Client: The target is bacterial D-alanine--poly(phosphoribitol) ligase subunit 2.

Target sequence: MEEIITKLSNFIAAKILKQPKRVISPTESLISSGLIDSFSLMDVSLFVEDTFGVRIEDTELNADTFDSLEQLAKLIMSRQ

Starting minibinder: SEERLRRIRRQAANAPFIGADETERQIDKIIDNGPELIERTEDRRAFLARVDGVDYLLLIKIRKDGKPRAMLIRLPPQ

This is the structural model for those sequences.
Amino acid sequence: MEEIITKLSNFIAAKILKQPKRVISPTESLISSGLIDSFSLMDVSLFVEDTFGVRIEDTELNADTFDSLEQLAKLIMSRQ
Amino acid sequence: SEERLRRIRRQAANAPFIGADETERQIDKIIDNGPELIERTEDRRAFLARVDGVDYLLLIKIRKDGKPRAMLIRLPPQ
């Protein structure tokens, strides 16, 4: 769990937000807050696939599927 | 323009991605309708197109293995 959250946080902070020192709370809203948009959701999904070998379907890229690092990490773990 | 791209990204923020099967069905129509390139980066292209009265955003990313990945977003009506 913690290793997955750390990798996700580092990727989003560095590559999407361009703020590599930014701390992202595991429960902070990502999609519904507007922190990551649809363009960035594509990047996140591909990073998840490349890093964890877990596929997230295109239709699942929305806040109903996950909206925080914790929720995304739980989803990844459930599909490993 | 950069302002145009920012407006489109805001419009797309909560718009749904289309599933892979429907993306494959729509892609030929999008190409035939003359899509507008709105973003070009080293590994990504974004196109705006209208098909049958519906606006679509086509995102194409080139992965490290050279294979393209395409995703389609259906934009809300104006």
């Amino acid at each position: 769990m913690e290793e997955i959250i750390t990798k996700l946080s580092n990727f989003i902070a560095a590559k999407i937000l361009k703020q590599p020192k930014r701390v992202i709370s595991p429960t902070e809203s990502l999609i519904s807050s507007g922190l990551i948009d649809s363009f960035s959701l594509m990047d996140v999904s591909l990073f998840v696939e490349d890093t964890f070998g877990v596929r997230i379907e295109d239709t699942e890229l929305n806040a109903d599927t996950f909206d925080s690092l914790e929720q995304l990490a739980k989803l990844i773990m459930s599909r490993q | 323009s950069e302002e145009r791209l920012r407006r489109i990204r805001r419009q797309a923020a909560n718009a749904p991605f289309i599933g892979a099967d429907e993306t494959e069905r729509q892609i030929d129509k999008i190409i035939d309708n003359g899509p507008e390139l709105i973003e070009r980066t080293e590994d990504r292209r974004a196109f705006l197109a209208r098909v049958d009265g519906v606006d679509y955003l086509l995102l194409i990313k080139i992965r490290k293995d050279g294979k393209p990945r395409a995703m389609l977003i259906r934009l809300p009506p104006q």

Consultant: All structures and binding effects here are inferred by computation, not measured.

Client: Sort the first round's swap, R9A in the binder, into one of three bins: stronger binder, weaker binder, or no change.

Consultant: Predicted to be much weaker. R9, in the first helix, forms a salt bridge with target D37 and rests against target F39. Alanine loses the bridge and hardly reaches the ring, while binder L5 also leaves F39. Arginine probably supplies both useful charge and reach. The starting design remains our baseline.

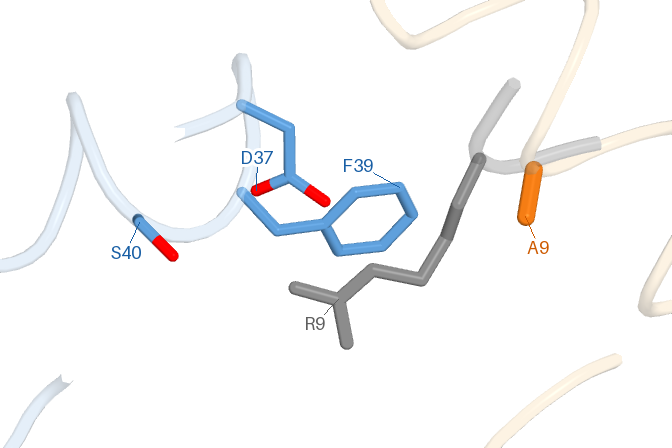
R9A beside target D37, F39 and S40, with the old side chain gray, the new one orange and target residues blue. Throughout, dashed lines are the polar contacts of just the one model drawn; the text follows the consensus of the predictions, so the two can differ.

Client: Should R9L with A12Q and A15R be considered a downgrade from the baseline?

Consultant: Yes, a large predicted downgrade. L9 holds neither D37 nor F39 on the target, so a greasy side chain seems no substitute for arginine. Binder position 12 loses its backbone hydrogen bond to target S38, and R15 in the following loop finds no steady partner. The blame could be shared.

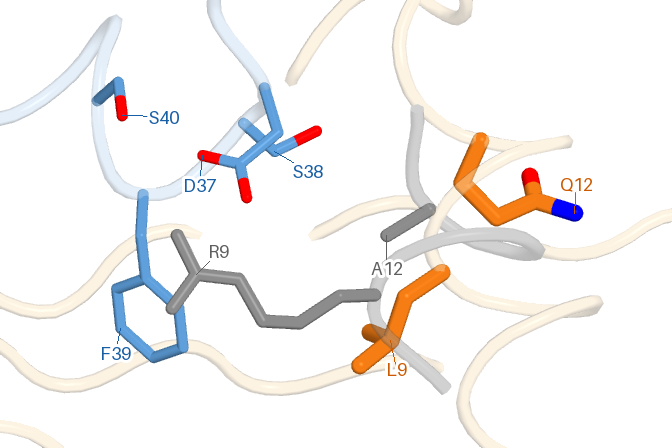
R9L and A12Q near target D37, S38, F39 and S40.

Client: For binding, is R44L an improvement or a regression?

Consultant: A predicted regression. On the binder's second strand, leucine keeps the contact with target F39 but cannot replace the salt bridge to target D43. That suggests the charge pairing matters beyond simply covering the ring.

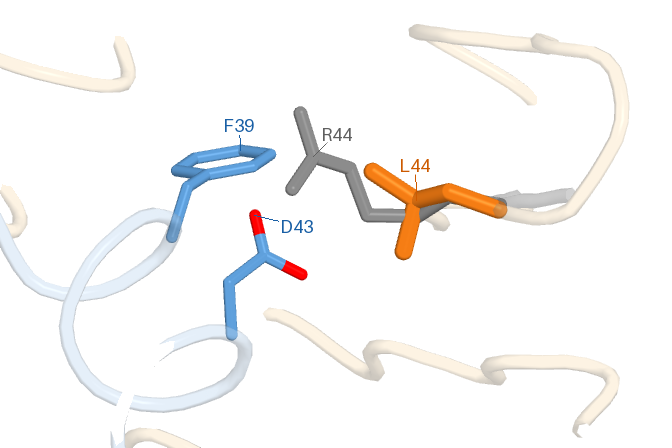
R44L with target F39 and D43.

Client: Where does the round with A15S, F17I and K61R fall: stronger, weaker or unchanged?

Consultant: Far weaker, by prediction. In the binder loop, S15 gains a backbone hydrogen bond to target S38, but I17 misses target L41. On the third strand, R61 keeps the bridge to target D43 while losing target M42. Poorer nonpolar contact may outweigh the new bond, though no swap is isolated.

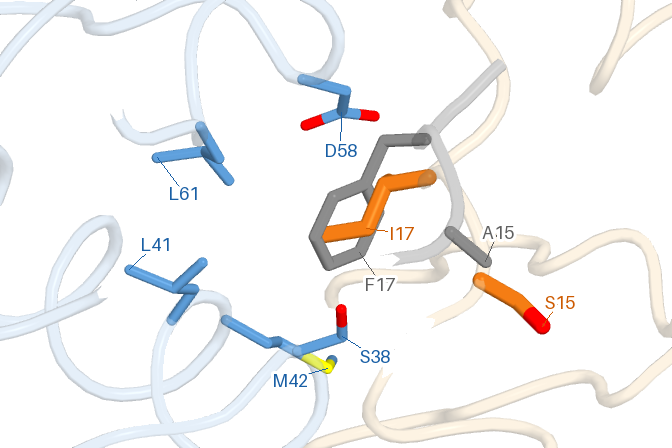
F17I and A15S near target S38, L41, M42, D58 and L61.

Client: Would A12N, L59Y and R63N together count as a downgrade?

Consultant: Yes, a steep one in the model. Binder N12 trades its hydrogen bond to target S38 for contact with target F39. On the third strand, Y59 leaves that ring and hydrogen-bonds to target D43, while neutral N63 still meets target E49 and D50 but forfeits both salt bridges. The new contacts apparently fail to compensate.

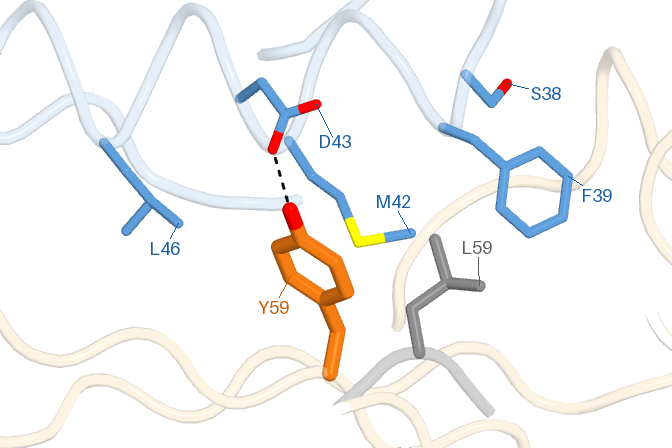
L59Y among target S38, F39, M42, D43 and L46.

Client: Is the variant with L5F, A13L and F17Y an improvement or a regression?

Consultant: Neither; it is predicted to perform on par. Binder L13 and Y17 add hydrogen bonds to target S38, and F5 stays against target F39. However, binder E39, R44 and A46 all come away from that ring, so gains and losses may cancel. The baseline stays.

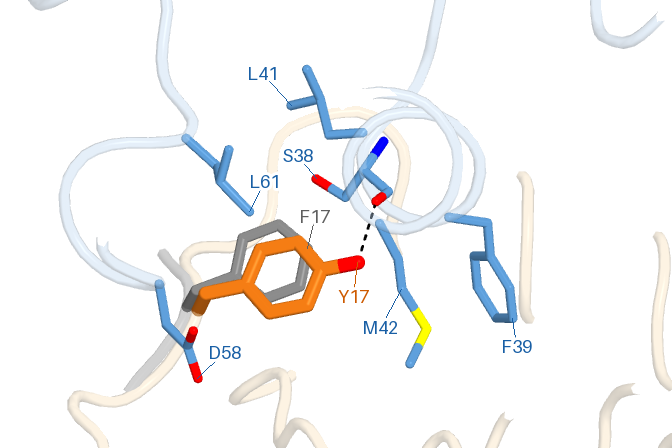
F17Y near target S38, L41, D58 and L61.

Client: Which bin takes F17I, I18V and L59F: stronger, weaker or no change?

Consultant: Much weaker, as computed. Binder I17 again misses target L41, and V18 remains peripheral. F59 keeps leucine's target partners, F39 and M42, yet binder R9 loses its bridge to target D37. The altered shapes may shift how the binder sits.

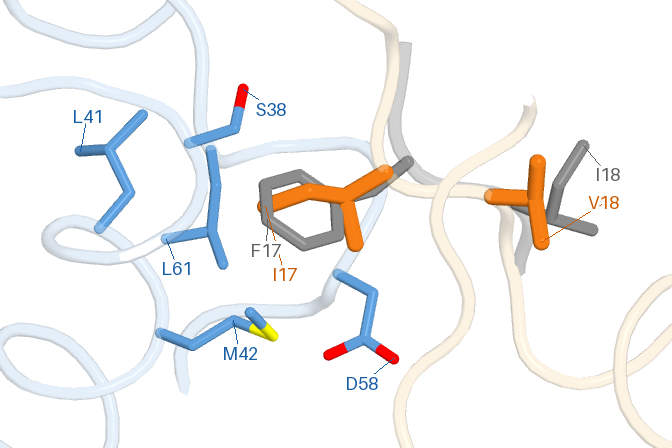
F17I and I18V near target S38, L41, M42, D58 and L61.

Client: Should M71F be considered a downgrade?

Consultant: No, a predicted upgrade. Methionine on the binder's fourth strand touches target M42, D58 and L61; phenylalanine keeps those and reaches target L46. A broad, rigid ring plausibly fills this largely nonpolar patch better. Binder R44 also gains target M42, although binder F17 loses target L41 and binder R63 its bridge to target E49. M71F enters the baseline.

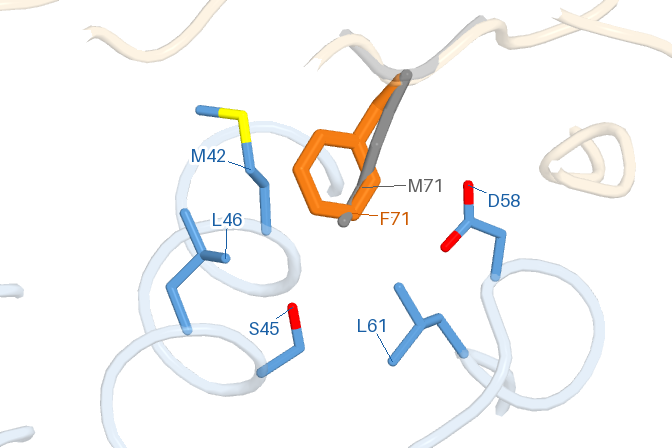
M71F among target M42, S45, L46, D58 and L61.

Client: Do R9H, F17I and I73L improve on that baseline or regress?

Consultant: They regress sharply in the prediction. Binder I17 and fourth-strand L73 both gain target M42, but H9 keeps only target F39, dropping the bridge to D37. Histidine is shorter than arginine and mostly neutral, which fits the earlier losses at position 9 without proving it responsible here.

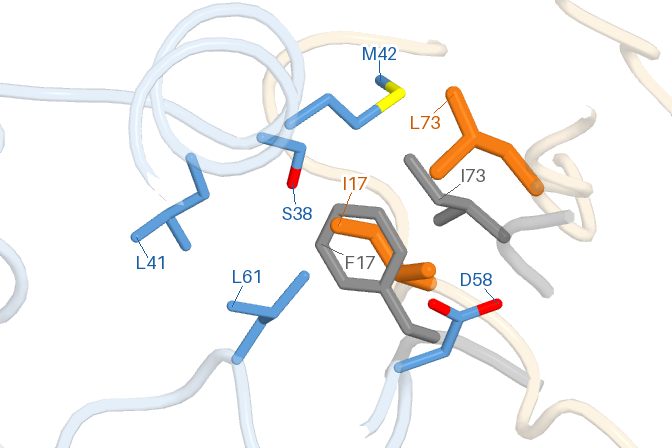
F17I and I73L near target S38, L41, M42, D58 and L61.

Client: How does E42P sort: stronger, weaker or no change?

Consultant: No real change is predicted. This binder loop position has no lasting target contact as glutamate or proline, and the loop seems to tolerate the stiffer residue. The swap is not kept.

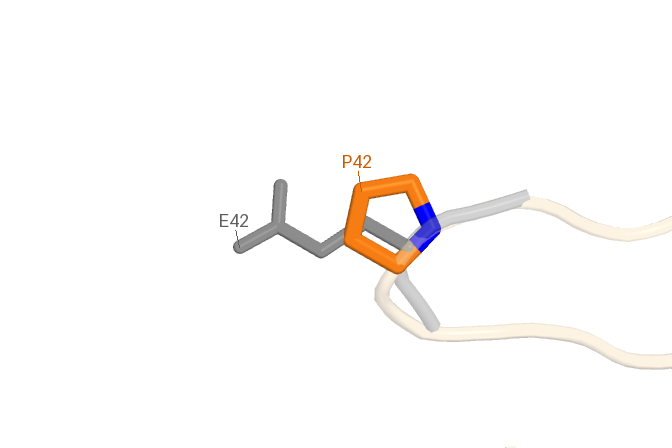
E42P in the binder, with no target residue close enough to draw.

Client: Is F47Y a step down from the baseline?

Consultant: No, essentially a lateral move in the model. Neither ring at this second-strand position engages the target. Binder F17 regains target L41 without evident benefit, so the baseline holds.

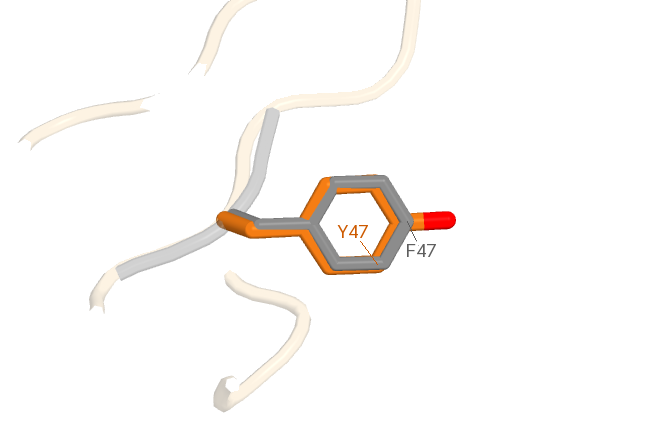
F47Y in the binder, with no target residue in drawing range.

Client: Is L59D an improvement or a regression for binding?

Consultant: A large predicted regression. Binder L59 lies against target F39 and M42, whereas aspartate retains only M42. Binder R9 also loses its bridge to target D37. Burying a negative charge against nonpolar side chains, on an already acidic surface, is probably costly.

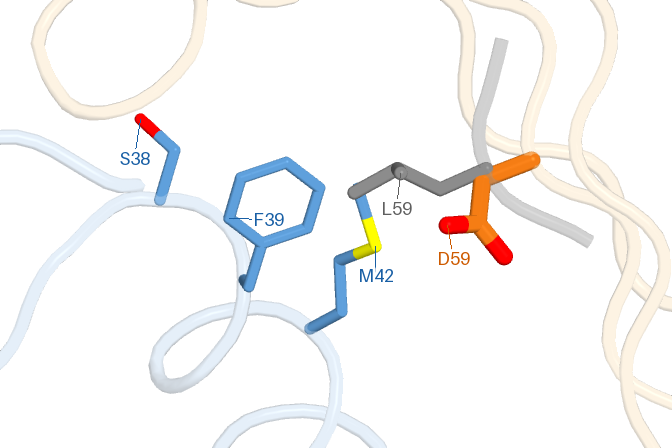
L59D beside target S38, F39 and M42.

Client: Sort the round with I8V, A13H and D28P: stronger, weaker or no change?

Consultant: Stronger, by prediction. In the binder loop, A13 only grazes target S38, while H13 hydrogen-bonds to the backbone of target I31. Binder F17 also recovers target L41. Positions 8 and 28, in the binder's first and second helices, make no steady target contact before or after. The new bond is a plausible explanation, but the swaps come together and none can claim the credit. All three join the baseline.

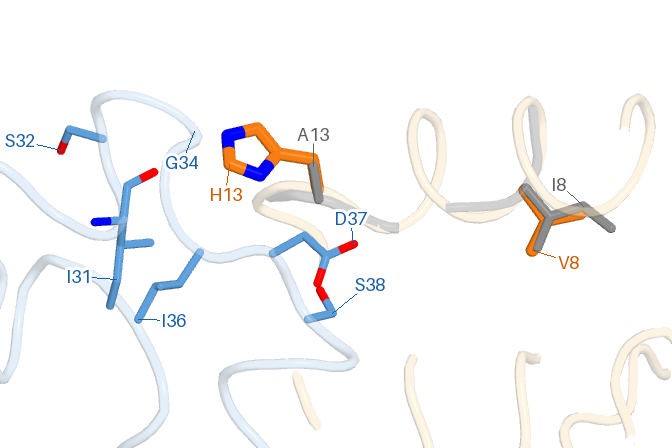
A13H and I8V, with target I31, S32, G34, I36, D37 and S38.

Client: Does I18V alone amount to a downgrade?

Consultant: No, it is computed to be about level. Either side chain in this binder loop only skims target D58 and T59, so trimming it likely removes little. The baseline keeps I18.

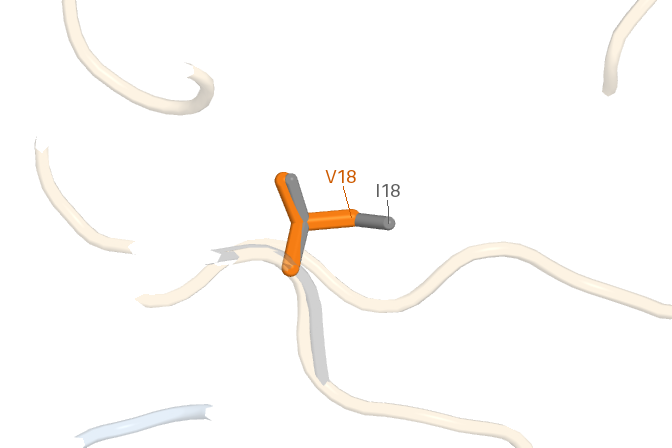
I18V in the binder, with no target residue near enough to show.

Client: Are L5A, E39K and R63M an improvement or a regression?

Consultant: A modelled regression. Binder A5 no longer reaches target F39, and first-strand K39 only brushes it, as glutamate does. M63 preserves contact with target L46 but gives up the bridge to target D50. Binder R69 also loses its bridge to target D58, and binder R44 its nonpolar contacts. Any of these losses may contribute.

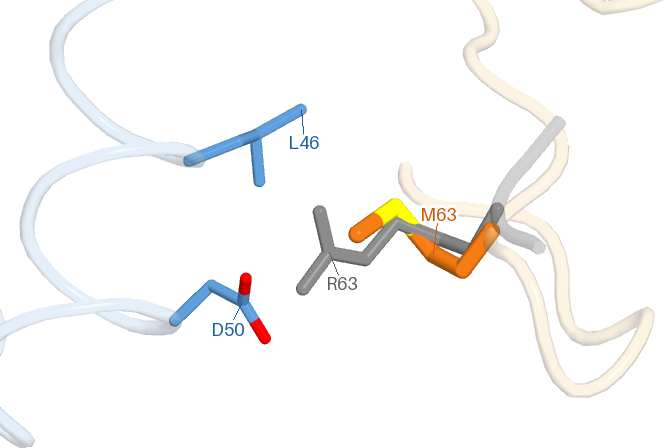
R63M beside target L46 and D50.

Client: Which bin suits I18V, Q26M and I62R: stronger, weaker or unchanged?

Consultant: Predicted binding is about unchanged. V18 stays at the margin, and binder positions 26 and 62, on the second helix and third strand, have no stable target partner either way. None is carried forward.

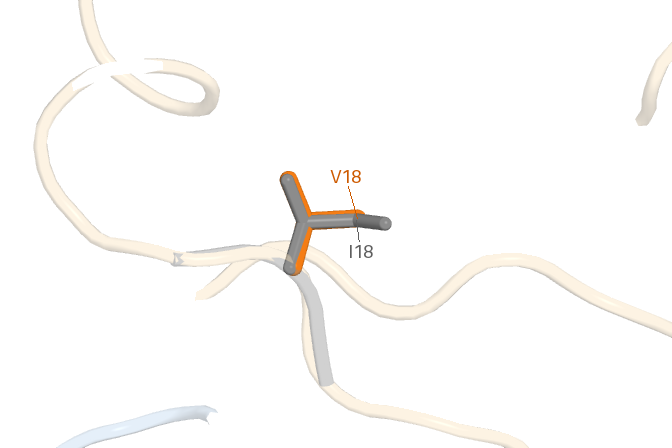
I18V, with no target residue close enough to appear.

Client: Should we call I18V with G19A and R40E a downgrade?

Consultant: No, the prediction is a sideways move. Binder loop residues V18 and A19 merely brush the target around T59, and first-strand position 40 stays out of contact, which may be why reversing its charge matters so little. The baseline stands.

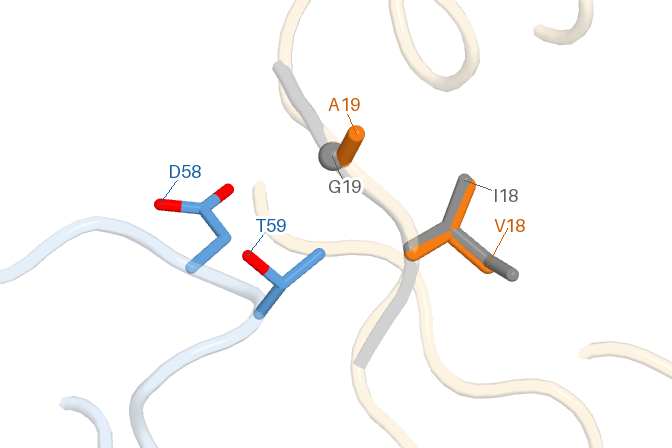
I18V and G19A near target D58 and T59.

Client: Is the combination of H13V, L59E and R69S an improvement or a regression?

Consultant: A severe predicted regression. The model cannot place this binder reliably, so its new contacts are unknown. In the baseline, H13 bonds to target I31, L59 covers target F39 and M42, and fourth-strand R69 bridges to target E49 and D58. An acid at position 59 recalls L59D, but the causes cannot be separated.

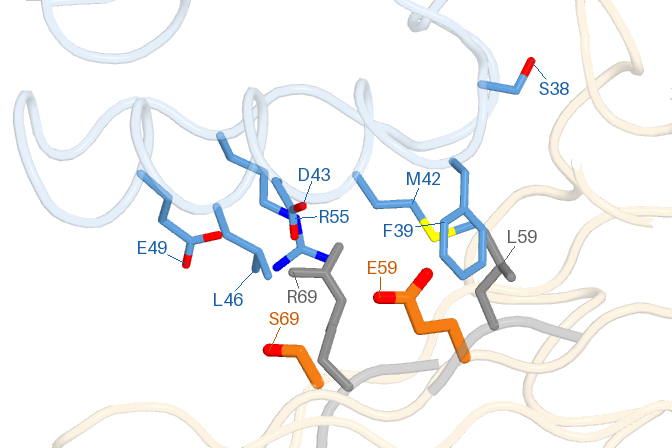
L59E and R69S with target F39, M42, D43, L46, E49 and R55.

Client: Which design comes out best overall?

Consultant: The one carrying I8V, A13H, D28P and M71F. It is predicted to bind far better than the start, with a confidently modelled interface.

Final sequence: SEERLRRVRRQAHNAPFIGADETERQIPKIIDNGPELIERTEDRRAFLARVDGVDYLLLIKIRKDGKPRAFLIRLPPQ

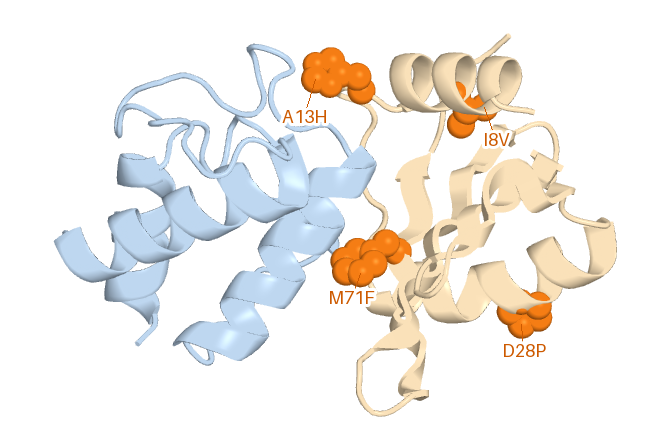
The final complex, with the target pale blue, the binder pale orange and side chains that differ from the start as orange spheres.

Client: What does this target want from a binder?

Consultant: The predictions favor a nonpolar center bordered by positive charges. Binder L5, A46, L57 and L59 gather around target F39. An aromatic ring at binder position 71 spans target M42, L46 and L61, and is the only gain traced to a single swap. Binder F17 covers target S38, L41, D58 and L61.

Around that center, they favor long basic side chains that both lie along nonpolar surface and pair with the target's acids: binder R9 with D37, R44 and K61 with D43, R63 with D50, and R69 with E49 and D58. Binder A12 offers a backbone hydrogen bond to target S38, and H13 a bond to the backbone of target I31, though its benefit appears only alongside other swaps.

They disfavor removing arginine at binder position 9 or 44, or putting an acid at 59. Every variant with F17I or a replacement for R63 also fares worse, always in combination. Extra hydrogen bonds to target S38 do not reliably help, and rounds confined to the fringe or away from the interface leave predicted binding about where it is.